# Nanobody mutations at the surface of ribosomal protein S17e

The target is 30S ribosomal protein S17e from Nitrososphaerota: MNRIKRISTELLQKYPDRFGLEFDANKKALNDLAVVRSKVLRNELAGYITAHLRKQEAQAKASMAAAAGETEEEQESEEEAEE

The starting nanobody, numbered sequentially along its chain: QVQLVESGGGLVQAGGSLRLSCAASGRTGSIAVMGWFRQAPGKEREIVGAIFWSDGETYYADSVRGRVTISRDYAQNTVYLQMNSLKPEDTAVYYCAAGPRGVTGAFANPSSIKYWGQGTQVTVSS

Folding the sequences together gives this model.
Amino acid sequence: MNRIKRISTELLQKYPDRFGLEFDANKKALNDLAVVRSKVLRNELAGYITAHLRKQEAQAKASMAAAAGETEEEQESEEEAEE
Amino acid sequence: QVQLVESGGGLVQAGGSLRLSCAASGRTGSIAVMGWFRQAPGKEREIVGAIFWSDGETYYADSVRGRVTISRDYAQNTVYLQMNSLKPEDTAVYYCAAGPRGVTGAFANPSSIKYWGQGTQVTVSS
């Protein structure tokens, strides 16, 4: 999946405010941007971007919980992600 | 980029309350977390608390837990820090901070923070 990772990284850099934590919204954003014609590739990019952003937010929340002095169960990071 | 402007600081007596505001402007669509830090004289800057923009989940430092509340105003891109039962040890410069989506650094670590306000002084007299 080097192509998916490379393209996703470029898209996140170029359009940092277009993508979020929801697969369907990211798929729609990719469709609206019209930068990829293949439906299969758009779905793969949406999946990768969603998982990547969700992982980053979970890491940030875990770091925040540790700094706040709370012991937090990592249940949010183990949330059943689509993909 | 993103500009942050704090307001609401001032002098308050011990036991009193104060509400700080932080308005964000610029490319605010990339903000994933906003929060408050403070720096007392001779001390390191420390987190007070934070709010995640995606779901509104809040985190608070143990030193202020139960005495502060962080909230947000979606229409104004503004975060508030409501502080109650203030103590002289709460005297500090309070800073608003914001972290963009996709940042790998921990928001609680001041070294990882990209956007800071100029700070607002809060002084709690005994």

Every structure and binding outcome here is predicted, not measured.

## CDR2, CDR3 and the target's helical face

Q: The first design makes Phe52→Leu, Ser54→Ala and Tyr59→Trp in CDR2, and Arg101→Asn in CDR3. Phe52 lies against target Glu57, Ala60 and Lys61, Ser54 hydrogen-bonds to that glutamate, Tyr59 covers target Lys61, Met64 and Ala65, and Arg101 meets target Leu53. Is this a poorer binder than the parent, meaning the best design so far?

A: Yes, it is predicted to be poorer, and it has no reliable placement on the target. Alanine cannot make the serine's hydrogen bond, one possible cause among several.

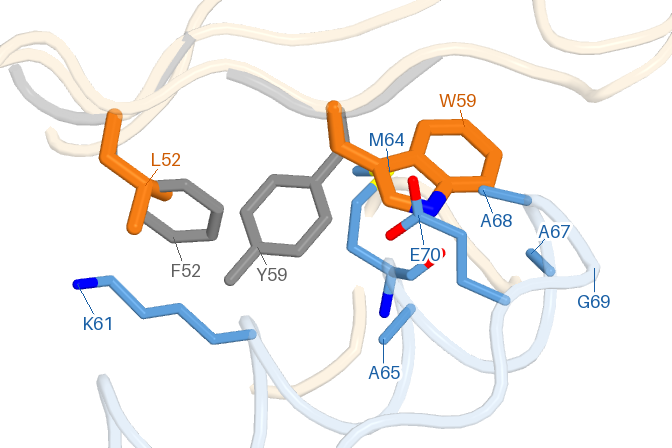
Tyr59→Trp and Phe52→Leu are overlaid on the parent's pose near target Lys61, Met64 and Ala65, with old side chains gray, new ones orange and target residues blue. Each close-up shows one of several predicted models, with close polar atoms joined by dashes; the text follows the consensus of the predictions, so the two can differ.

Q: In CDR3, neither Pro100 nor Gly105 has a lasting target contact. Do Pro100→Leu and Gly105→Thr make the binder stickier?

A: Yes, it is predicted to be stickier, and becomes the parent. Thr105 grazes target Gln59, Ala60 and Ser63, Leu100 makes no consistent contact, and binder Gly102 loses a backbone hydrogen bond to target Gln56. These contacts do not explain the gain.

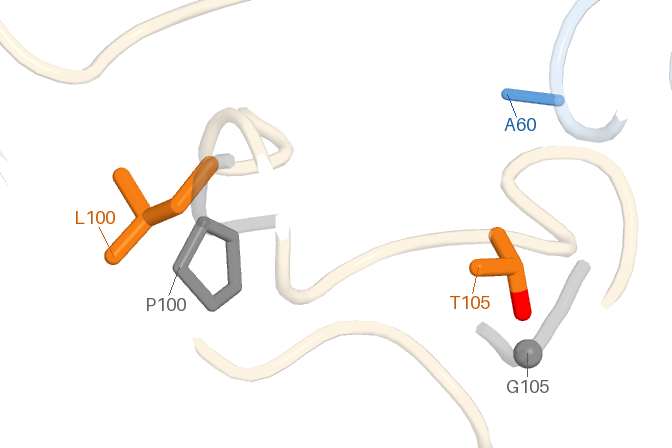
Gly105→Thr and Pro100→Leu are shown with target Ala60.

Q: Next come Ser30→Ala in CDR1 and Arg101→Ala, Thr104→Val and Lys114→Asp in CDR3. Ser30 rests on target Asp17, Arg101 on target Leu53, Thr104 brushes target Ala60, and Lys114 has no steady partner. Does this design retain less affinity?

A: No, it is predicted to hold more, and all four are kept. The pose shifts: Ala101 touches target Leu21 as well as Leu53, and binder Arg27 reaches target Asp17 and Arg18. A small nonpolar side chain may suit those leucines better than arginine.

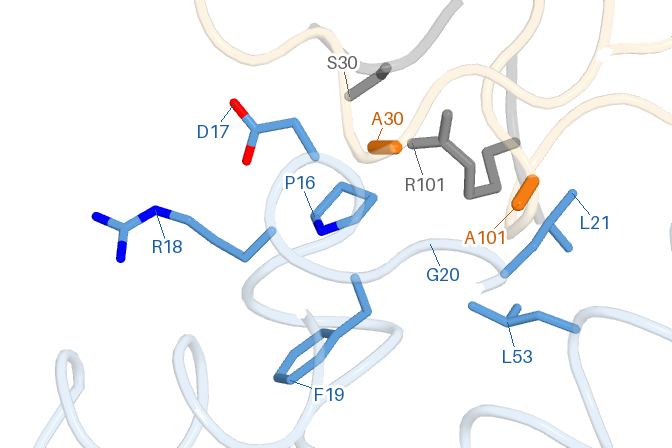
Arg101→Ala and Ser30→Ala appear with target Asp17, Leu21 and Leu53.

Q: Ala50→Asn, Phe52→Ser, Ser54→Gln and Glu57→Thr all fall in CDR2. Ala50 and Phe52 touch target Met64, Ser54 bonds to target Glu57, and the binder's own Glu57 forms a salt bridge with target Lys61. Is this design a poorer binder?

A: Yes, far poorer in the prediction, with no dependable pose. Removing a charge pair while lengthening a hydrogen-bond donor may undo the fit to the helix.

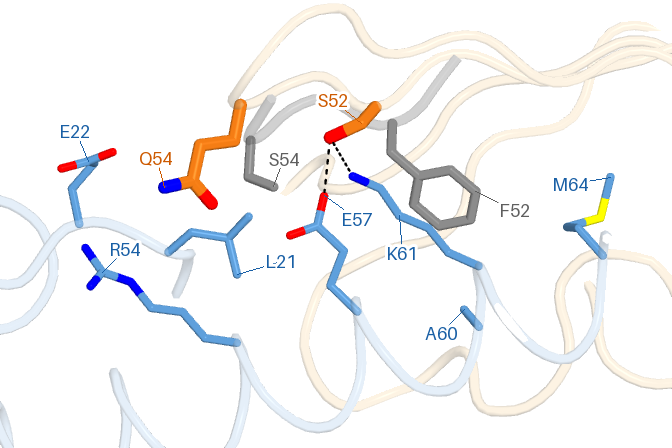
Phe52→Ser and Ser54→Gln are drawn beside target Glu57, Lys61 and Met64.

Q: Binder Asp55 and Glu57 both pair with target Lys61, Ala101 sits against target Leu21 and Leu53, and Tyr115 skims target Asp17. Do Asp55→Ser, Glu57→Pro, Ala101→Asp and Tyr115→Ala make the binder stickier?

A: No, it is predicted to be much less sticky, and its position is uncertain. The lysine loses both acidic partners and a charge replaces the methyl beside two leucines; either could be costly.

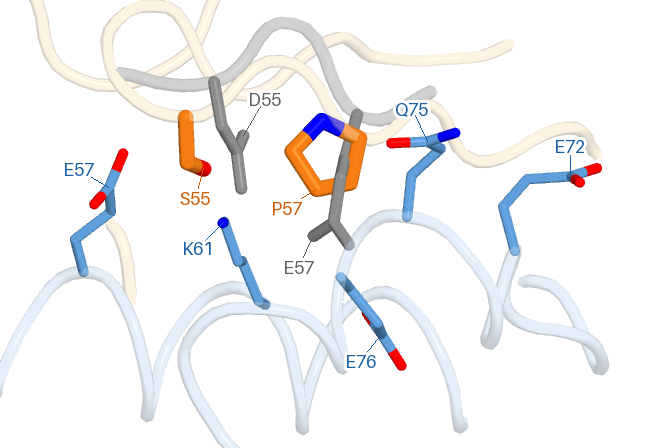
Glu57→Pro and Asp55→Ser are superimposed on the parent's pose near target Glu57 and Lys61.

Q: Another design combines Val33→Ile in CDR1 with Ser54→Asp, Leu100→Ser and Ala101→Pro. Val33 has no regular contact, Ser54 bonds to target Glu57, Leu100 now leans on target Asp17, and Ala101 meets the two target leucines. Does it retain less affinity?

A: Yes, far less is predicted, and no trustworthy pose emerges. Asp54 would face a like charge on the target, while the CDR3 mutations may disturb packing.

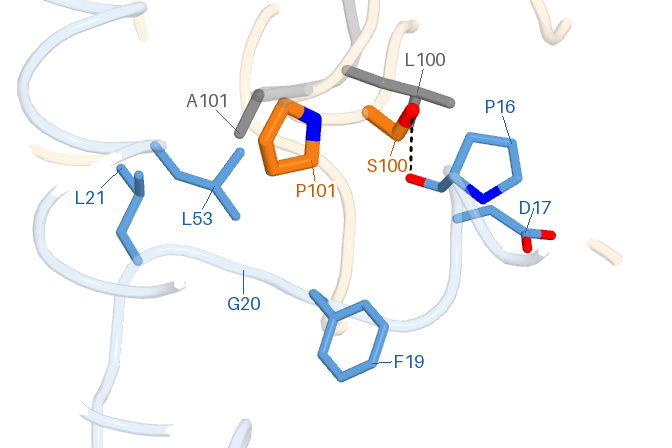
Ala101→Pro and Leu100→Ser are shown with target Asp17, Leu21 and Leu53.

Q: Ile31→Asp changes a CDR1 residue without a steady partner, Ser54→Lys and Glu57→Ala change the partners of target Glu57 and Lys61 respectively, and Gly102→Leu changes a residue grazing target Leu53 and Gln56. Is this design a poorer binder?

A: Yes, it is modelled as far poorer and cannot be placed with confidence. Lysine might attract the target's glutamate, but could be too long here, and the salt bridge from binder Glu57 is removed too.

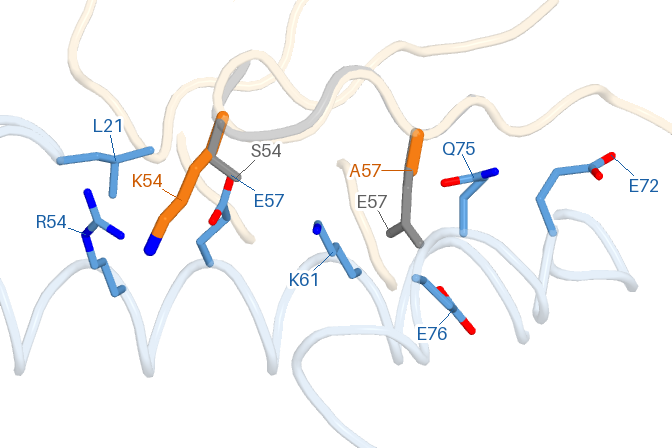
Glu57→Ala and Ser54→Lys are laid over the parent's pose near target Glu57 and Lys61.

## The edges of the interface

Q: Ala32 in CDR1 lightly touches target Leu21 and Glu57, and Ala106 in CDR3 lightly touches target Ser63. Do Ala32→Gly and Ala106→Gly make the binder stickier?

A: No, it is predicted to be less sticky. Both glycines keep those faint contacts, and binder Glu57 gains packing against target Lys61. The contacts offer no explanation, though glycine may loosen a loop.

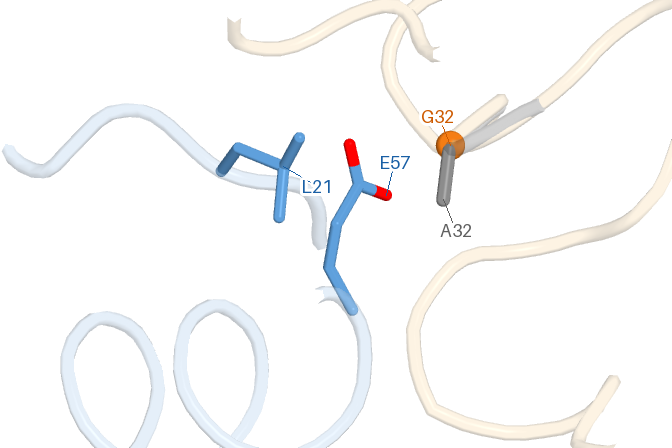
Ala32→Gly is drawn with target Leu21 and Glu57.

Q: Phe52 and Tyr59 both cover target Met64, while Gly102 grazes target Leu53 and Gln56, and Val103 grazes target Pro16. With Phe52→Met, Tyr59→Arg, Gly102→Arg and Val103→Ile, does the design retain less affinity?

A: Yes, much less by prediction, with no convincing pose. Arg59 may be repelled by target Lys61, and Arg102 may be too bulky for its place.

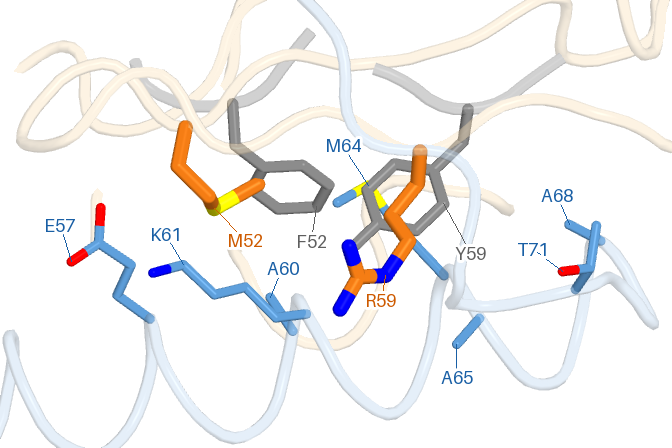
Tyr59→Arg and Phe52→Met appear beside target Lys61, Met64 and Ala65.

Q: Arg27 in CDR1 forms a salt bridge with target Asp17, Tyr59 covers target Met64 and Ala65, Gly102 skims target Leu53 and Gln56, and Thr105 has a backbone hydrogen bond with target Ser63. Do Arg27→Thr, Tyr59→Asp, Gly102→Gln and Thr105→Trp give a poorer binder?

A: Yes, a far poorer one is predicted, without a reliable pose. Threonine cannot replace the salt bridge, and aspartate seems ill suited to the nonpolar patch beneath the tyrosine.

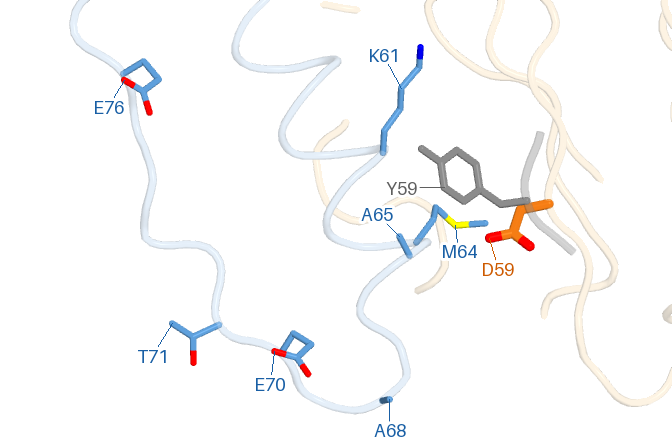
Tyr59→Asp is shown near target Lys61, Met64 and Ala65.

## CDR3 between target Pro16 and Met64

Q: Gly102, Val103 and Ala106 only brush the target, at Leu53 and Gln56, Pro16, and Ser63 respectively, while Ala108 rests on target Met64. Do Gly102→Ser, Val103→Lys, Ala106→Gly and Ala108→Leu make the binder stickier?

A: Yes, it is predicted to be stickier, and this is the new parent. Ser102 hydrogen-bonds to the backbone of target Pro16, Lys103 packs against that proline, and Leu108 lies on target Met64. Binder Ala101 and Val104 also gain packing, although framework Arg65 loses its bond to target Ala68. A closer CDR3 fit probably helps, but no single mutation can be credited.

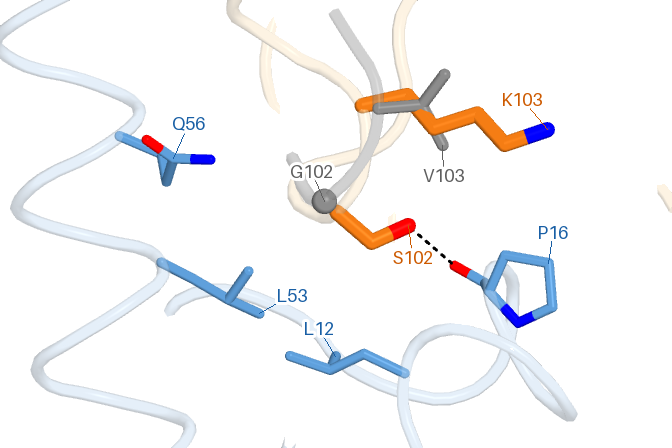
Gly102→Ser and Val103→Lys are drawn with target Leu12, Pro16 and Gln56.

Q: Arg27 and Asp55 form salt bridges with target Asp17 and Lys61 respectively, Phe52 spans target Glu57, Ala60, Lys61 and Met64, and Val104 meets target Gln56 and Ala60. With Arg27→Gln, Phe52→Met, Asp55→Trp and Val104→Tyr, does the design retain less affinity?

A: Yes, far less is predicted. Trp55 hydrogen-bonds to target Glu57, but both salt bridges go, Met52 covers less of the helix, and Tyr104 keeps only target Ala60. The new bond apparently cannot repay these losses.

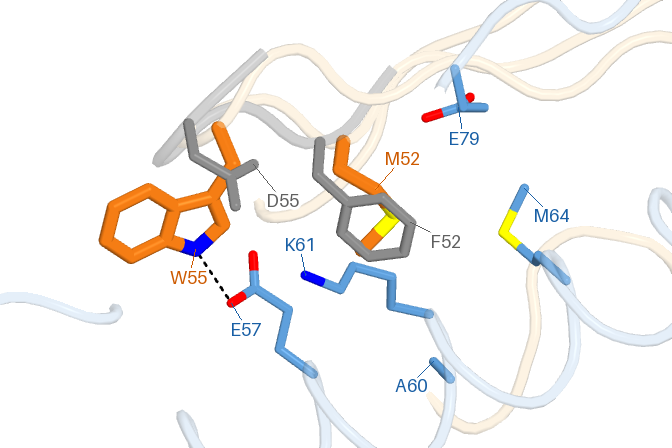
Phe52→Met and Asp55→Trp appear with target Glu57, Lys61 and Met64.

Q: Ala30, Leu100 and, faintly, Tyr115 touch target Asp17; Leu100 also meets target Pro16, to which Ser102 bonds. Do Ala30→Gly, Leu100→Trp, Ser102→Asn and Tyr115→Phe give a poorer binder?

A: Yes, poorer in the prediction. Gly30 bonds backbone to backbone with target Asp17, and Asn102 bonds to target Leu12 and Gln56. However, Trp100 and Phe115 lose the aspartate, and binder Ala101 leaves target Gly20 and Leu21. Lost packing may outweigh the added hydrogen bonds.

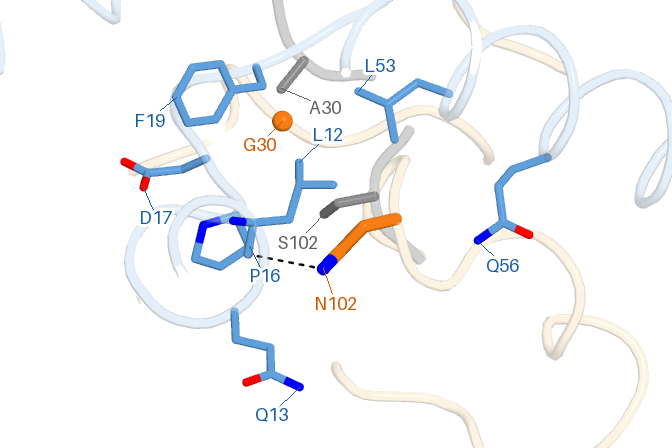
Ser102→Asn and Ala30→Gly are shown with target Leu12, Asp17 and Gln56.

Q: Ala30 and Tyr115 border target Asp17, Tyr59 covers target Lys61, Met64 and Ala65, and Val104 meets target Gln56 and Ala60. Do Ala30→Glu, Tyr59→Leu, Val104→Pro and Tyr115→Leu make the binder stickier?

A: No, it is predicted to be far less sticky, with its placement unresolved. Glu30 could repel the target's aspartate, leucine lacks the tyrosine's flat ring, and proline may distort CDR3.

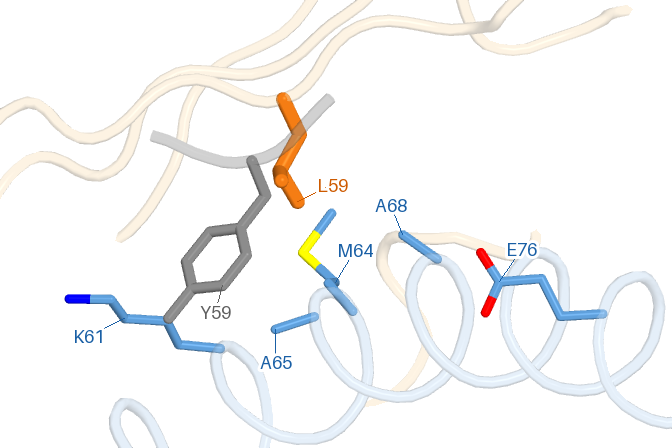
Tyr59→Leu is drawn beside target Lys61, Met64 and Ala65.

Q: Phe52 lies across target Glu57, Ala60, Lys61 and Met64, and Ser102 bonds to the backbone of target Pro16. With Phe52→Ser and Ser102→Val, does the design retain less affinity?

A: No, it is predicted to retain about the same, and the parent stays. Ser52 hydrogen-bonds to target Glu57 and still touches Lys61. Val102 packs against target Leu12 and Pro16, with a backbone bond to Gln56. Gains and losses may cancel, so neither the ring nor the Ser102 hydroxyl appears indispensable.

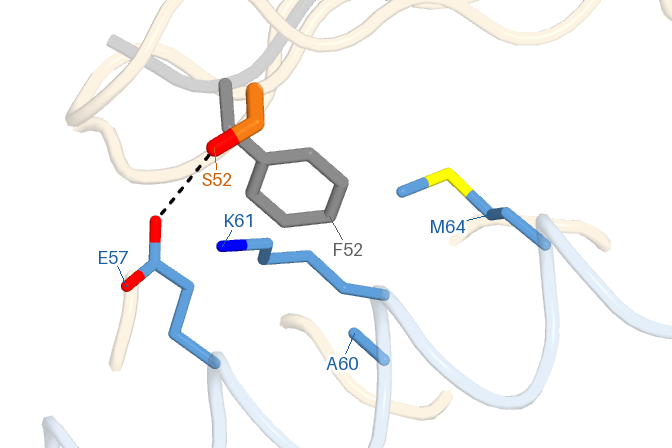
Phe52→Ser is shown with target Glu57, Ala60, Lys61 and Met64.

Q: In CDR3, Gly99 has no lasting contact and Phe107 rests on target Met64. Do Gly99→Ile and Phe107→Asn give a poorer binder?

A: No, a better one is predicted, and both are carried forward. Neither new residue contacts the target steadily, but binder Ala101 and Ser102 gain backbone hydrogen bonds with target Gln56. The benefit may be indirect, through the loop's shape.

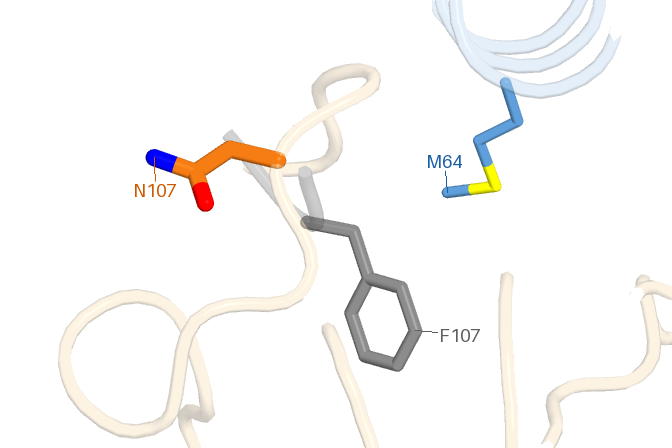
Phe107→Asn appears with target Met64.

Q: Ala30 touches target Asp17, Ala101 nestles against target Gly20, Leu21 and Leu53, and Ser102 and Lys103 meet target Pro16. Do Ala30→Ser, Ala101→Pro, Ser102→Thr and Lys103→Phe make the binder stickier?

A: No, it is predicted to be much less sticky. Ser30 bonds to the backbone of target Asp17, and Thr102 and Phe103 keep target Pro16, but Pro101 loses both leucines. That lost nonpolar packing is a plausible cause.

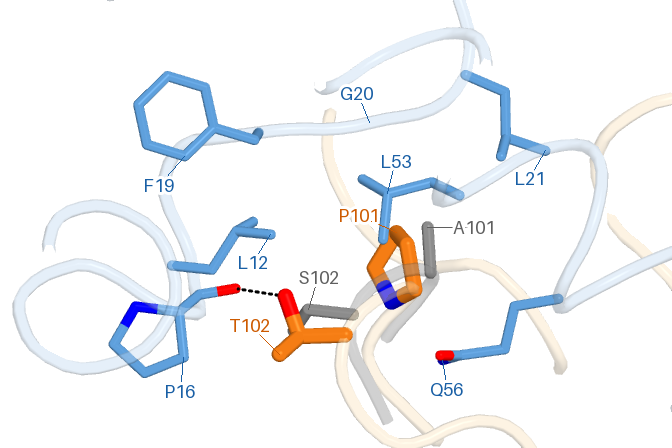
Ala101→Pro and Ser102→Thr are drawn with target Pro16, Gly20, Leu21 and Leu53.

Q: Ala30 rests on target Asp17, Val104 on target Gln56 and Ala60, and Leu108 on target Met64, while Thr105 skims target Ala60 and Met64. With Ala30→Ser, Val104→Thr, Thr105→Ser and Leu108→Ala, does the design retain less affinity?

A: Yes, far less is predicted. Ser30 adds a hydrogen bond to target Asp17, but Thr104 only grazes the helix, and Ser105 and Ala108 lose steady contact. Smaller or more polar side chains probably leave the helix poorly covered.

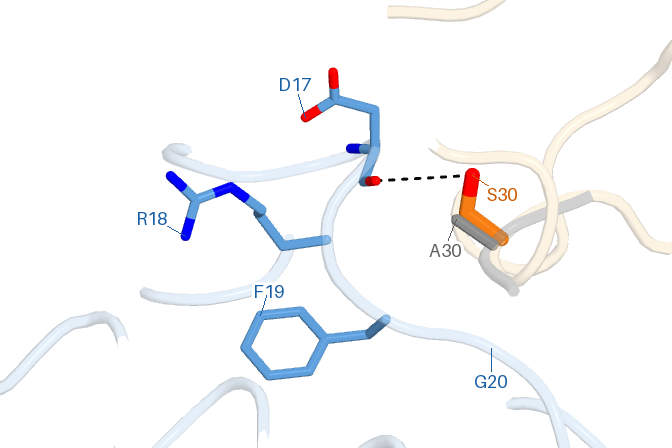
Ala30→Ser is shown beside target Asp17, Arg18 and Gly20.

Q: Leu100 lies against target Pro16 and Asp17, and Lys103 against the same proline. Do Leu100→Pro and Lys103→Val, both returns to starting residues, give a poorer binder?

A: Yes, far poorer in the prediction. Pro100 only brushes target Pro16, and Val103 only brushes target Gln56. The longer side chains seem to be needed to reach around the target's loop.

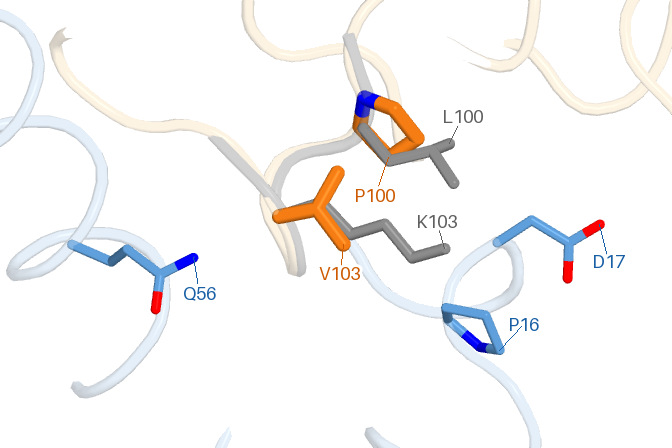
Leu100→Pro and Lys103→Val appear with target Pro16, Asp17 and Gln56.

## The whole interface

The best design is the one that introduces Gly99→Ile and Phe107→Asn. It is predicted, with a confidently modelled interface, to bind far better than the start. It also carries Ser30→Ala, Pro100→Leu, Arg101→Ala, Gly102→Ser, Val103→Lys, Thr104→Val, Gly105→Thr, Ala106→Gly, Ala108→Leu and Lys114→Asp.

Its sequence: QVQLVESGGGLVQAGGSLRLSCAASGRTGAIAVMGWFRQAPGKEREIVGAIFWSDGETYYADSVRGRVTISRDYAQNTVYLQMNSLKPEDTAVYYCAAILASKVTGNLNPSSIDYWGQGTQVTVSS

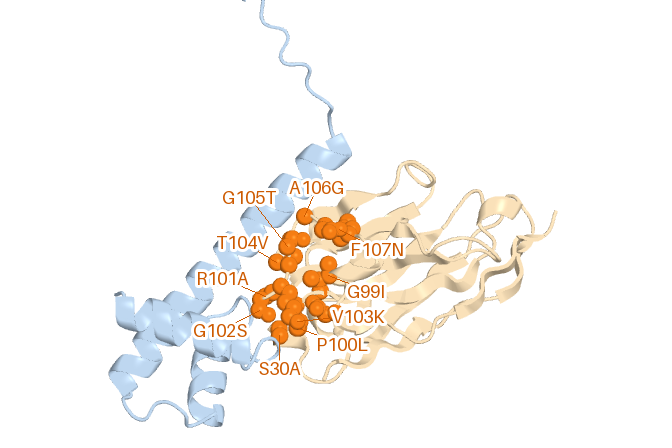
The final complex has the target in pale blue, the binder in pale orange and side chains that differ from the start as orange spheres.

Because mutations come in groups, each position's preference is an inference. Along the target's helix, the predictions favor binder Ser54 bonding to target Glu57, acids at binder positions 55 and 57 facing target Lys61, and nonpolar Val104 and Leu108 over target Ala60 and Met64. Position 52 accepts phenylalanine, or serine when paired with Val102. Tyr59 is not among the final contacts, yet every design replacing it loses a reliable pose.

Around the target's loop, they favor binder Arg27 pairing with target Asp17, Ala30 beside that aspartate, and the reach of Leu100 and Lys103 around target Pro16. They also favor a small nonpolar Ala101 against target Leu21 and Leu53, a compact residue at 102, and backbone hydrogen bonds from both to target Gln56.

The predictions disfavor removing the salt bridges, placing acids opposite target Asp17 or Glu57, putting proline or a charge at binder position 101 or a long side chain at 102, and giving up broad CDR3 packing for an extra hydrogen bond.